# A nanobody against ribosomal protein bS20

The starting design is a nanobody that lies along a helical face of small ribosomal subunit protein bS20 from Bdellovibrionales, using all three CDRs and part of its framework. All structures and binding outcomes here are computed predictions, not measurements.

Target: MANHKSAAKRARQSIRKTAVNNARKSTVKTAEKKLVKAIEAKDLKALPELLKNFSSQVMKAAKTGVIKKETASRKISRLSTRASATK

Starting nanobody: QVQLQESGGGLVQPGGSLRLSCAASGFTSRRSVMSWVRQAPGEGREWVSFINIGPDYIYYADSVKGRFTIARDNVKNTLYLLMDSLKSDDTAVYYCAKKVARNIYTVDEYWGQGTQVTVSS

Predicted structure:
């Protein structure tokens, strides 16, 4: 009984942890898409805020381990470079 | 021909300070991101800091915030990294890297050869 309840608790916690991780990944992808669209549209007014938001979301994901830190910092660097091309 | 040359590395005690320099030459575009990237033996690369002229944006890794300062001299085409309160965990080869956008889709990357920073008592 206790072993069965403990297994159920662990299963519910695993489902919630996976959902949280997926939401963080989705939030990063949403921020990236907005930034990429603004770059492609050469929307100079929107770029500083979108880059700041993207960087914040990627760094948050990196701190929690959802994204490797090397991947996170490389993405920020590359998209910042692409944003500079719109001017 | 494009060149990046780092200097200023060396041996320093914990709590000490260093200033790294990266001289850039042969680049025709001013719109770029210049970065300091470090790699300790057996570890992946970490983008420590970078600076973008347009749009103005400076990035610091959390591991160095408050301790490191990036600066760029556009007249001399030189990138600096001022490192304070150095810790043993900062021991690594520090690379200067420059990313240049050819267009809104394509980024070219250029790398220097690196300068060793060793923090040891």
């Amino acid at each position: 009984m206790a072993n069965h309840k403990s297994a159920a608790k662990r299963a519910r916690q695993s489902i919630r942890k996976t959902a949280v991780n997926n939401a963080r990944k989705s939030t990063v992808k949403t921020a990236e898409k907005k930034l990429v669209k603004a770059i492609e549209a050469k929307d100079l007014k929107a770029l500083p805020e979108l880059l700041k938001n993207f960087s914040s979301q990627v760094m948050k994901a990196a701190k929690t381990g959802v994204i490797k830190k090397e991947t996170a910092s490389r993405k920020i660097s590359r998209l910042s470079t692409r944003a500079s091309a719109t001017k | 021909q494009v060149q990046l040359q780092e200097s200023g590395g060396g041996l320093v005690q914990p709590g000490g300070s260093l200033r790294l320099s990266c001289a850039a030459s042969g680049f025709t575009s001013r719109r770029s991101v210049m970065s300091w990237v470090r790699q300790a033996p057996g570890e992946g690369r970490e983008w420590v800091s970078f600076i973008n002229i347009g749009p103005d944006y400076i990035y610091y890794a959390d591991s160095v915030k408050g301790r490191f300062t990036i600066a760029r001299d556009n007249v001399k085409n030189t990138l600096y990294l001022l490192m304070d309160s150095l810790k043993s965990d900062d021991t690594a080869v520090y690379y200067c890297a420059k990313k240049v956008a050819r267009n809104i889709y394509t980024v070219d990357e250029y790398w220097g050869q690196g300068t060793q920073v060793t923090v040891s008592s």

Numbering is sequential along each chain, not by an antibody scheme. The nanobody's W47, F50, N52 and K99 follow the target helix from S73 to T81. In CDR3, I104 reaches target I39, E40 and A85, while E109 pairs with target R74 and R78. This design is the current lead, and each variant is built on whichever design holds that place.

## N52->D, Y57->T, N103->Y, I104->L

N52 hydrogen-bonds to target S80, Y57 contacts target L51 and S55, N103 grazes target A85, and I104 rests against target I39. The variant ranks lower. It has no reliable pose, so contacts cannot explain why.

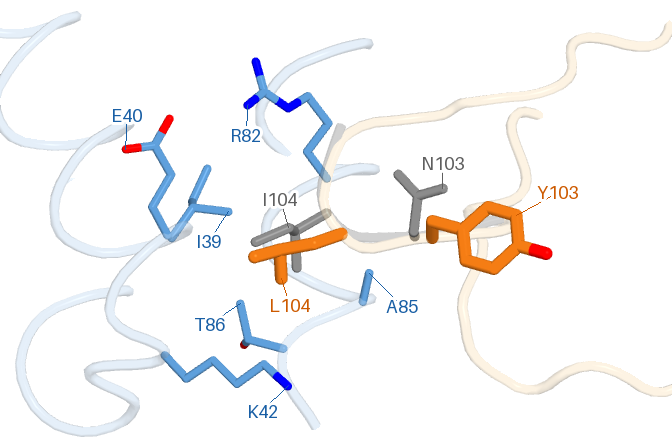
I104->L and N103->Y laid onto the earlier pose, with old side chains gray, new ones orange, and target residues including I39 and A85 blue. Here and below, any dashes link polar atoms that lie close in one sampled model; the discussion ignores those that don't recur across predictions.

## G54->S, K99->E, I104->L, V107->L

G54 skims target S84 and K87, K99 hydrogen-bonds to target S77, and I104 and V107 cover target I39, T81 and R82. Predicted binding is essentially unchanged. E99 gains a salt bridge to target R78, but L104 leaves target I39 and E40, so gains and losses may cancel. The starting design stays.

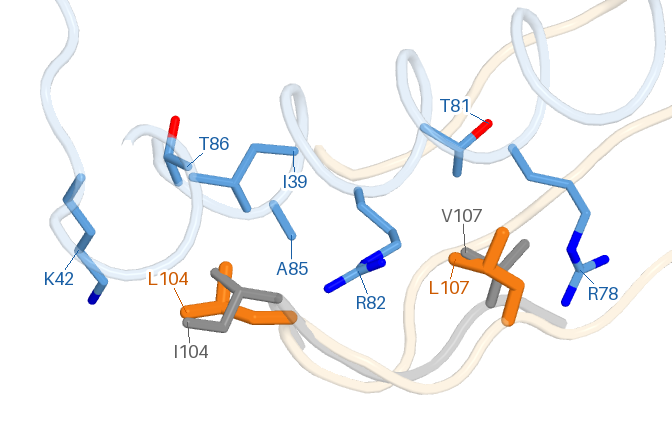
I104->L and V107->L beside target I39, R78, R82 and A85.

## N52->D, G54->S, Y57->F, V107->I

N52 and Y57 hydrogen-bond to target S80 and S55 respectively, G54 is peripheral, and V107 lies on target T81 and R82. This variant comes out ahead in the prediction and becomes the current lead.

D52 trades its hydrogen bonds for a salt bridge to target K87, which S54 only brushes. F57 keeps target L51 without the hydroxyl bond, and the larger I107 also reaches target R78. Charge pairing and fuller packing could both contribute.

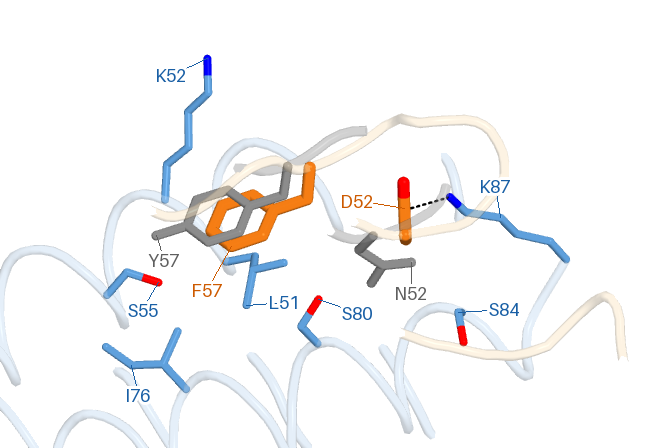
Y57->F and N52->D with target L51, S55, S80 and K87.

## I104->Y, Y105->G

I104 nestles against target I39, E40 and A85, while Y105 only skirts target E40 and R82. Predicted binding is much weaker, with no dependable pose. A bulky ring beside a flexible glycine may disturb the loop.

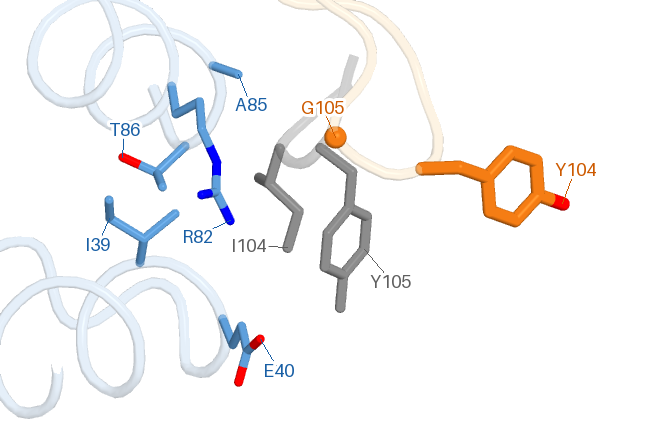
I104->Y and Y105->G laid onto the earlier pose, near target I39, E40 and R82.

## D56->G, K99->E, I104->L, I107->L

D56 pairs with target K87, K99 and I107 both touch target R78 and T81, and I104 meets target I39. The variant ranks worse. E99 again bridges to target R78, but G56 gives up its salt bridge and L104 slips off target I39 and E40, losses that plausibly outweigh the gain.

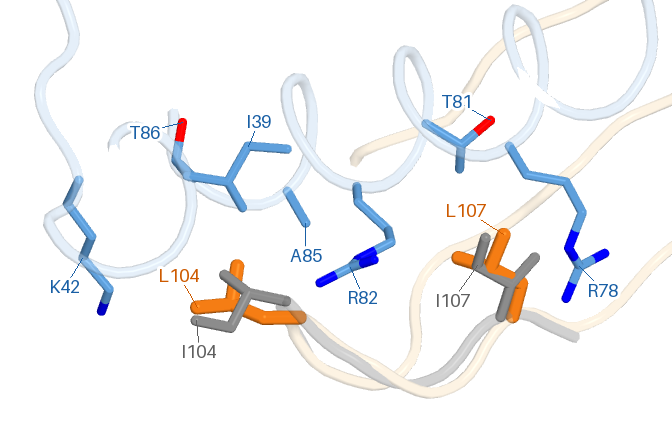
I104->L and I107->L beside target I39, T81, R82 and A85.

## S35->R, S54->M, Y105->W

The old contacts are all glancing: S35 with target S77, S54 with target K87, and Y105 with target E40 and R82. This design is predicted to bind far worse. No pose is trustworthy, so crowding by the larger side chains is only a guess.

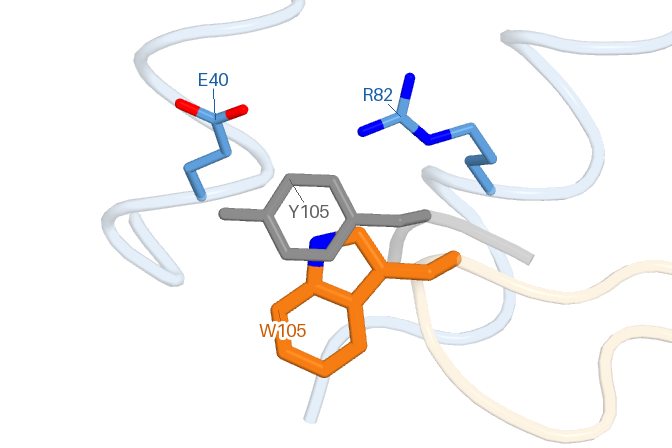
Y105->W near target E40 and R82.

## P55->L, K99->E

P55 has no consistent contact in the current lead, and K99 lies against target S77, R78 and T81. Predicted binding is stronger, and both substitutions carry forward.

L55 settles on target A83, and E99 hydrogen-bonds to target T81 as well as S77. Nearby, D52 exchanges its salt bridge for hydrogen bonds to target S80 and S84. Glutamate should suit this basic stretch, but earlier variants carrying it did not advance, so it cannot take sole credit.

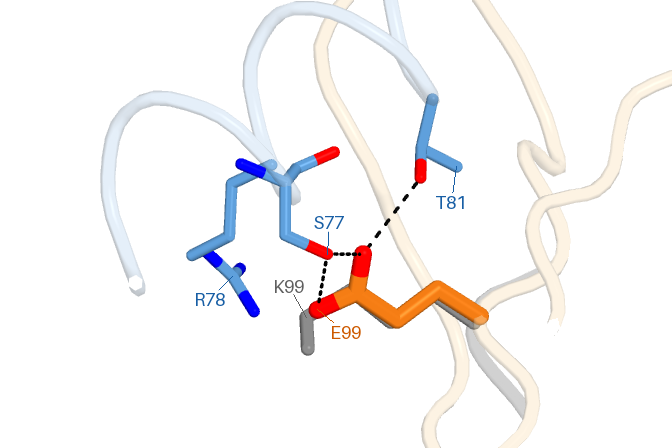
K99->E with target S77, R78 and T81.

## E99->R, I104->R, I107->D

E99 bonds to target S77 and T81, I104 touches target I39, and I107 spans target R78, T81 and R82. The variant falls far behind in the prediction. R99 puts positive charge beside target R78, R104 keeps only its backbone bond, and D107 hardly reaches the target. Repulsion and lost packing probably combine.

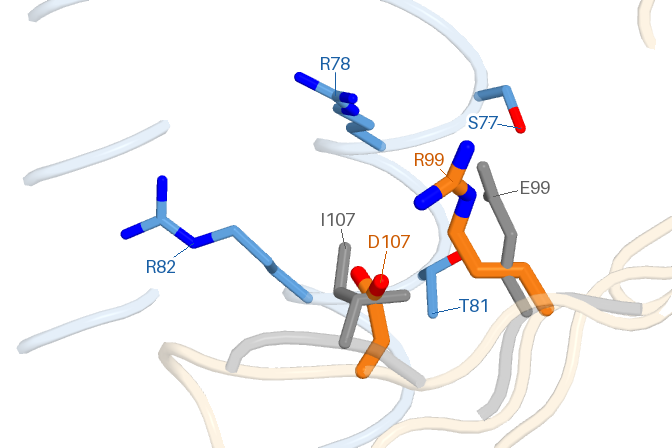
E99->R and I107->D with target S77, R78, T81 and R82.

## F50->Y, Y105->F

F50 sits on target I76, S77 and S80, while Y105 grazes target E40 and R82. The result ranks far lower. The pose shifts, placing Y50 on target R78 and F105 on target K25 and I67. The original site may have no room for a hydroxyl at binder position 50.

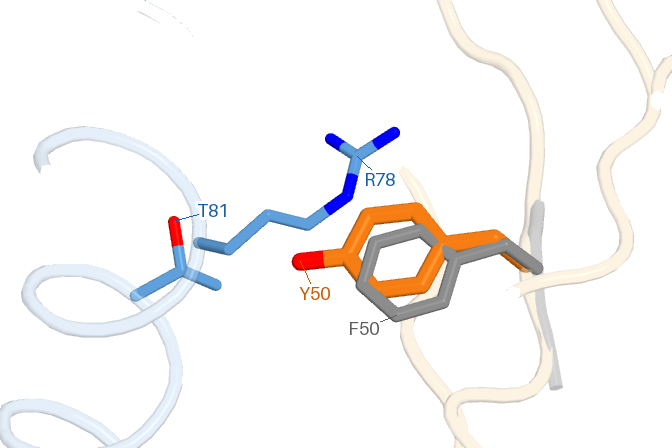
F50->Y near target R78 and T81, with the old binder laid onto the new pose.

## S35->Y, F50->Y, D52->N

S35 brushes target S77, F50 covers that same serine, and D52 bonds to target S80 and S84. Predicted binding is much weaker. N52 keeps both partners, but Y50 and the nanobody's W47 lose target S77. That adds to the suspicion against Y50, although Y35 could also be responsible.

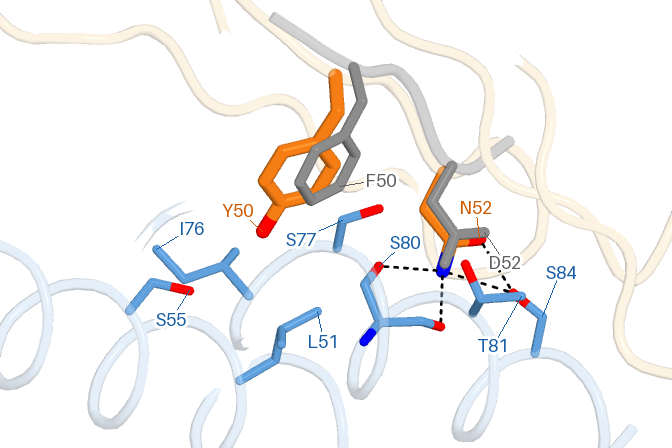
F50->Y and D52->N with target I76, S77, S80 and S84.

## D52->N, I107->V

D52 engages target S80 and S84, and I107 lies across target R78, T81 and R82. The variant ranks about level, leaving the current lead in place. N52 bonds to the side chain and backbone of target S80, and V107 keeps the same packing partners, suggesting that both substitutions are tolerated.

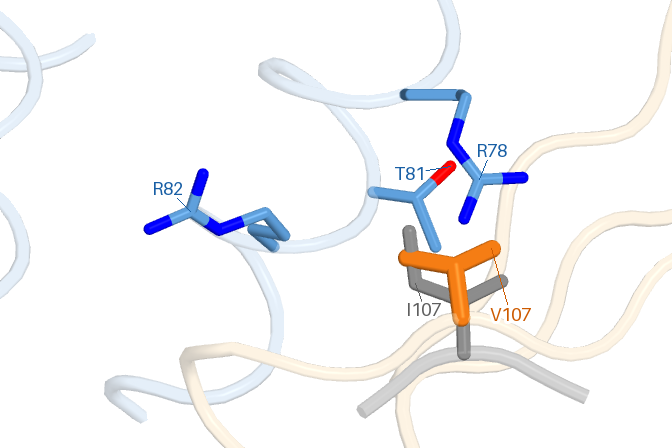
I107->V against target R78, T81 and R82.

## N103->F, Y105->H, E109->K

N103 and Y105 touch the target only lightly, whereas E109 forms salt bridges with target R74 and R78. This combination ranks far worse and yields no convincing pose. A lysine facing those arginines is a likely cause, though it is not isolated.

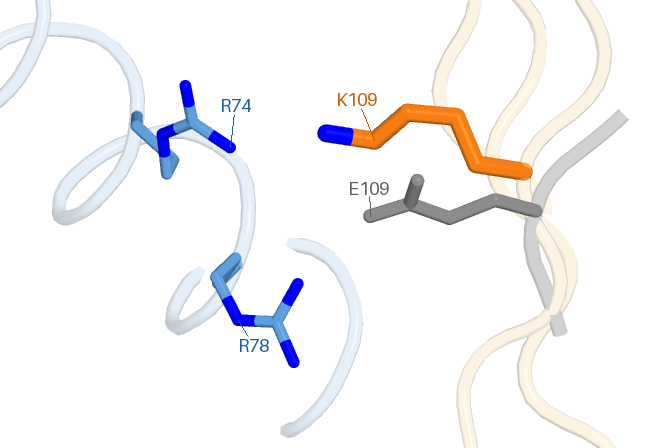
E109->K beside target R74 and R78.

## L55->T, Y105->K

L55 rests on target A83, and Y105 skims target E40 and R82. The variant is predicted to bind much worse. K105 touches target E40, but T55 makes no lasting contact and D52 loses its bond to target S80. A looser CDR2 may be part of the explanation.

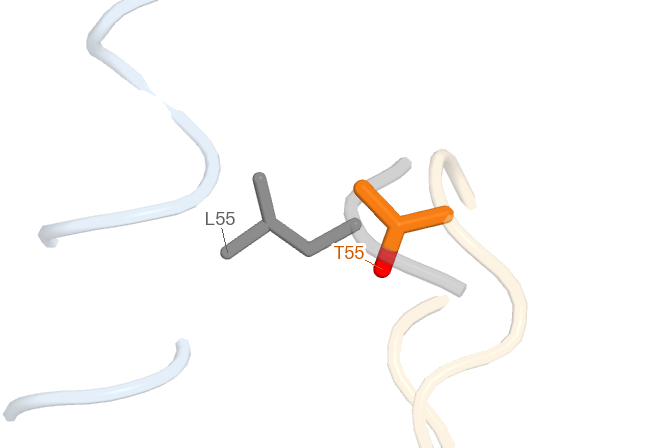
L55->T, with the old binder laid onto the new pose.

## R30->S, D52->N, I53->P

R30 just reaches target K87, D52 bonds to target S80 and S84, and I53 has no regular partner. This variant ranks higher and becomes the current lead.

N52 keeps both serines and adds a bond to the backbone of target S80, while S30 and P53 make no stable contacts. The contacts explain little, since D52->N also appeared in a level variant. Removing positive charge near a basic target, or stiffening CDR2 with proline, might help.

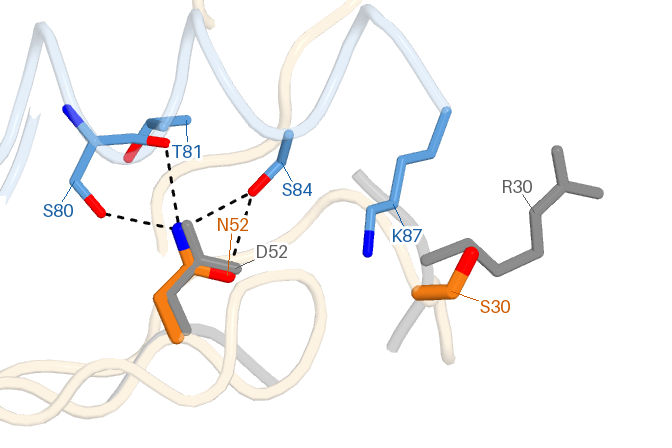
D52->N and R30->S with target S80, S84 and K87.

## R31->N, F50->T, F57->N, Y59->L

R31 lies on target S84 and A85, while F50, F57 and Y59 cover a patch including target L51, M59 and I76. Predicted binding is far weaker, and the pose is uncertain. Stripping out these aromatic rings probably leaves the hydrophobic patch poorly covered.

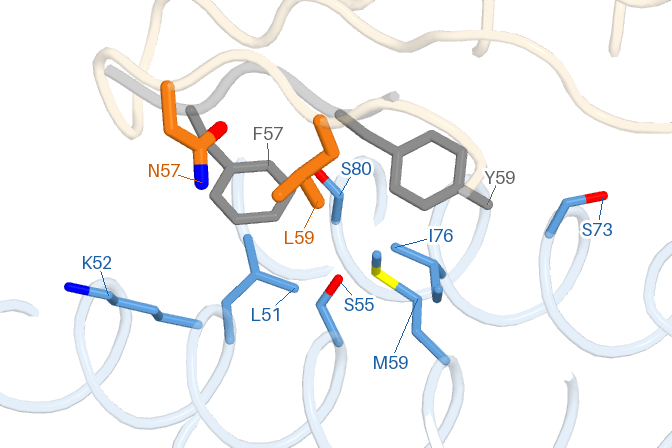
Y59->L and F57->N laid onto the earlier pose, near target L51, M59 and I76.

## E99->R, N103->S, I104->R, I107->T

E99 bonds to target S77 and T81, N103 grazes target A85, and the isoleucines contact target I39, R78 and R82. The design ranks much lower. R99 approaches target R78, R104 approaches target K42, T107 retains only target T81, and E109 loses its salt bridges. Like charges and reduced packing again look costly.

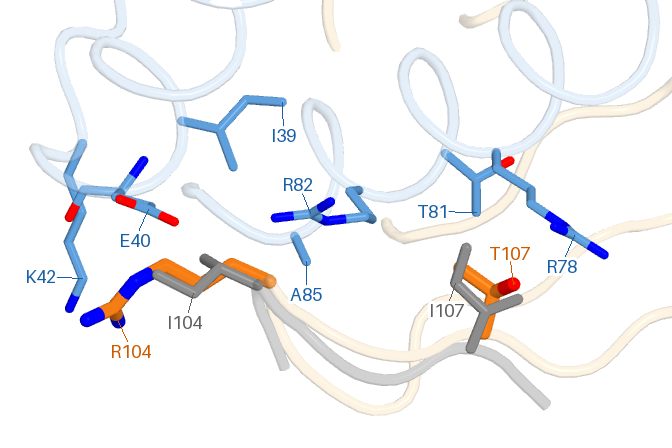
I104->R and I107->T with target I39, K42, R78 and T81.

## I104->W, Y105->D

I104 combines side-chain packing with a backbone bond to target R82, which Y105 lightly touches. The variant comes out behind in the prediction. W104 reaches target V36 but loses that bond and target A85, while D105 finds no steady partner. The larger ring may unseat the loop.

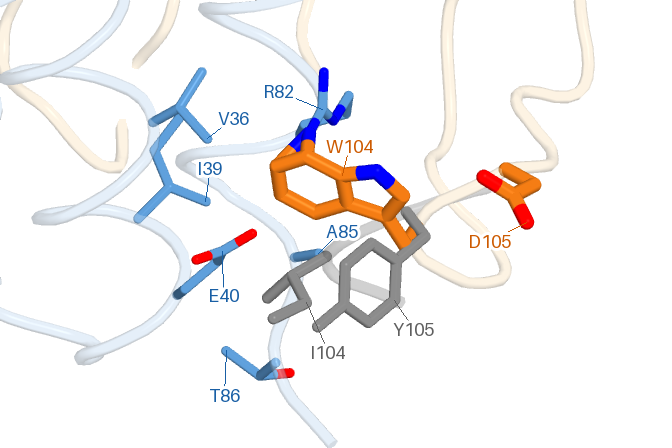
I104->W and Y105->D near target V36, I39, E40 and R82.

## I104->R, E109->Q

I104 occupies its site by target I39, and E109 pairs with target R74 and R78. Predicted binding is much weaker. R104 preserves the packing but sits near target K42, and neutral Q109 cannot form salt bridges, which points to an electrostatic penalty.

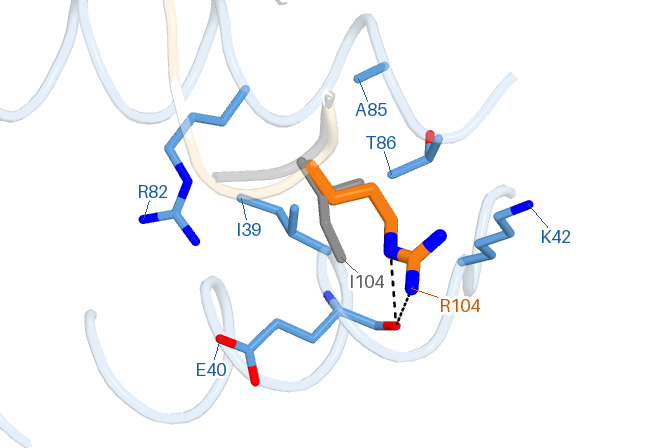
I104->R with target I39, E40, K42 and A85.

## The final design and what the target wants

The best design is the one produced by R30->S, D52->N and I53->P. It ranks far better than the start, with a moderately confident predicted interface.

Final nanobody: QVQLQESGGGLVQPGGSLRLSCAASGFTSSRSVMSWVRQAPGEGREWVSFINPSLDFIYYADSVKGRFTIARDNVKNTLYLLMDSLKSDDTAVYYCAKEVARNIYTIDEYWGQGTQVTVSS

Its net substitutions are R30->S, I53->P, G54->S, P55->L, Y57->F, K99->E and V107->I, with position 52 back at asparagine.

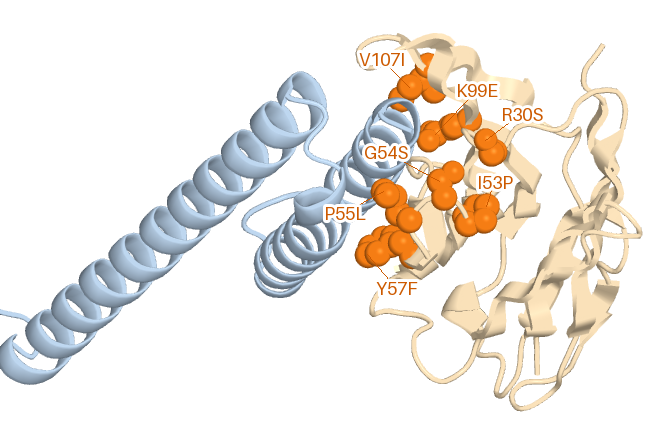
The final complex, with the target pale blue, the binder pale orange, and side chains that differ from the start as orange spheres.

Every variant combines substitutions, so single-position preferences remain inferences. The predictions favor an aromatic surface of W47, F50, F57 and Y59 over target L51, M59 and the helix around I76. They also favor aliphatic packing: leucine at binder position 55 against target A83, isoleucine at 104 against target I39 and A85, and isoleucine or valine at 107 across target R78 to R82.

Among polar contacts, they favor E109 facing target R74 and R78, E99 bonding to target S77 and T81, and asparagine or aspartate at binder position 52 beside target S80.

They disfavor arginine at binder positions 99 and 104, large rings at 104, polar residues at 107, tyrosine at 50, and loss of the acid at 109. The nanobody's Y105 is also worth keeping: its contacts are slight, yet every variant replacing it ranks lower.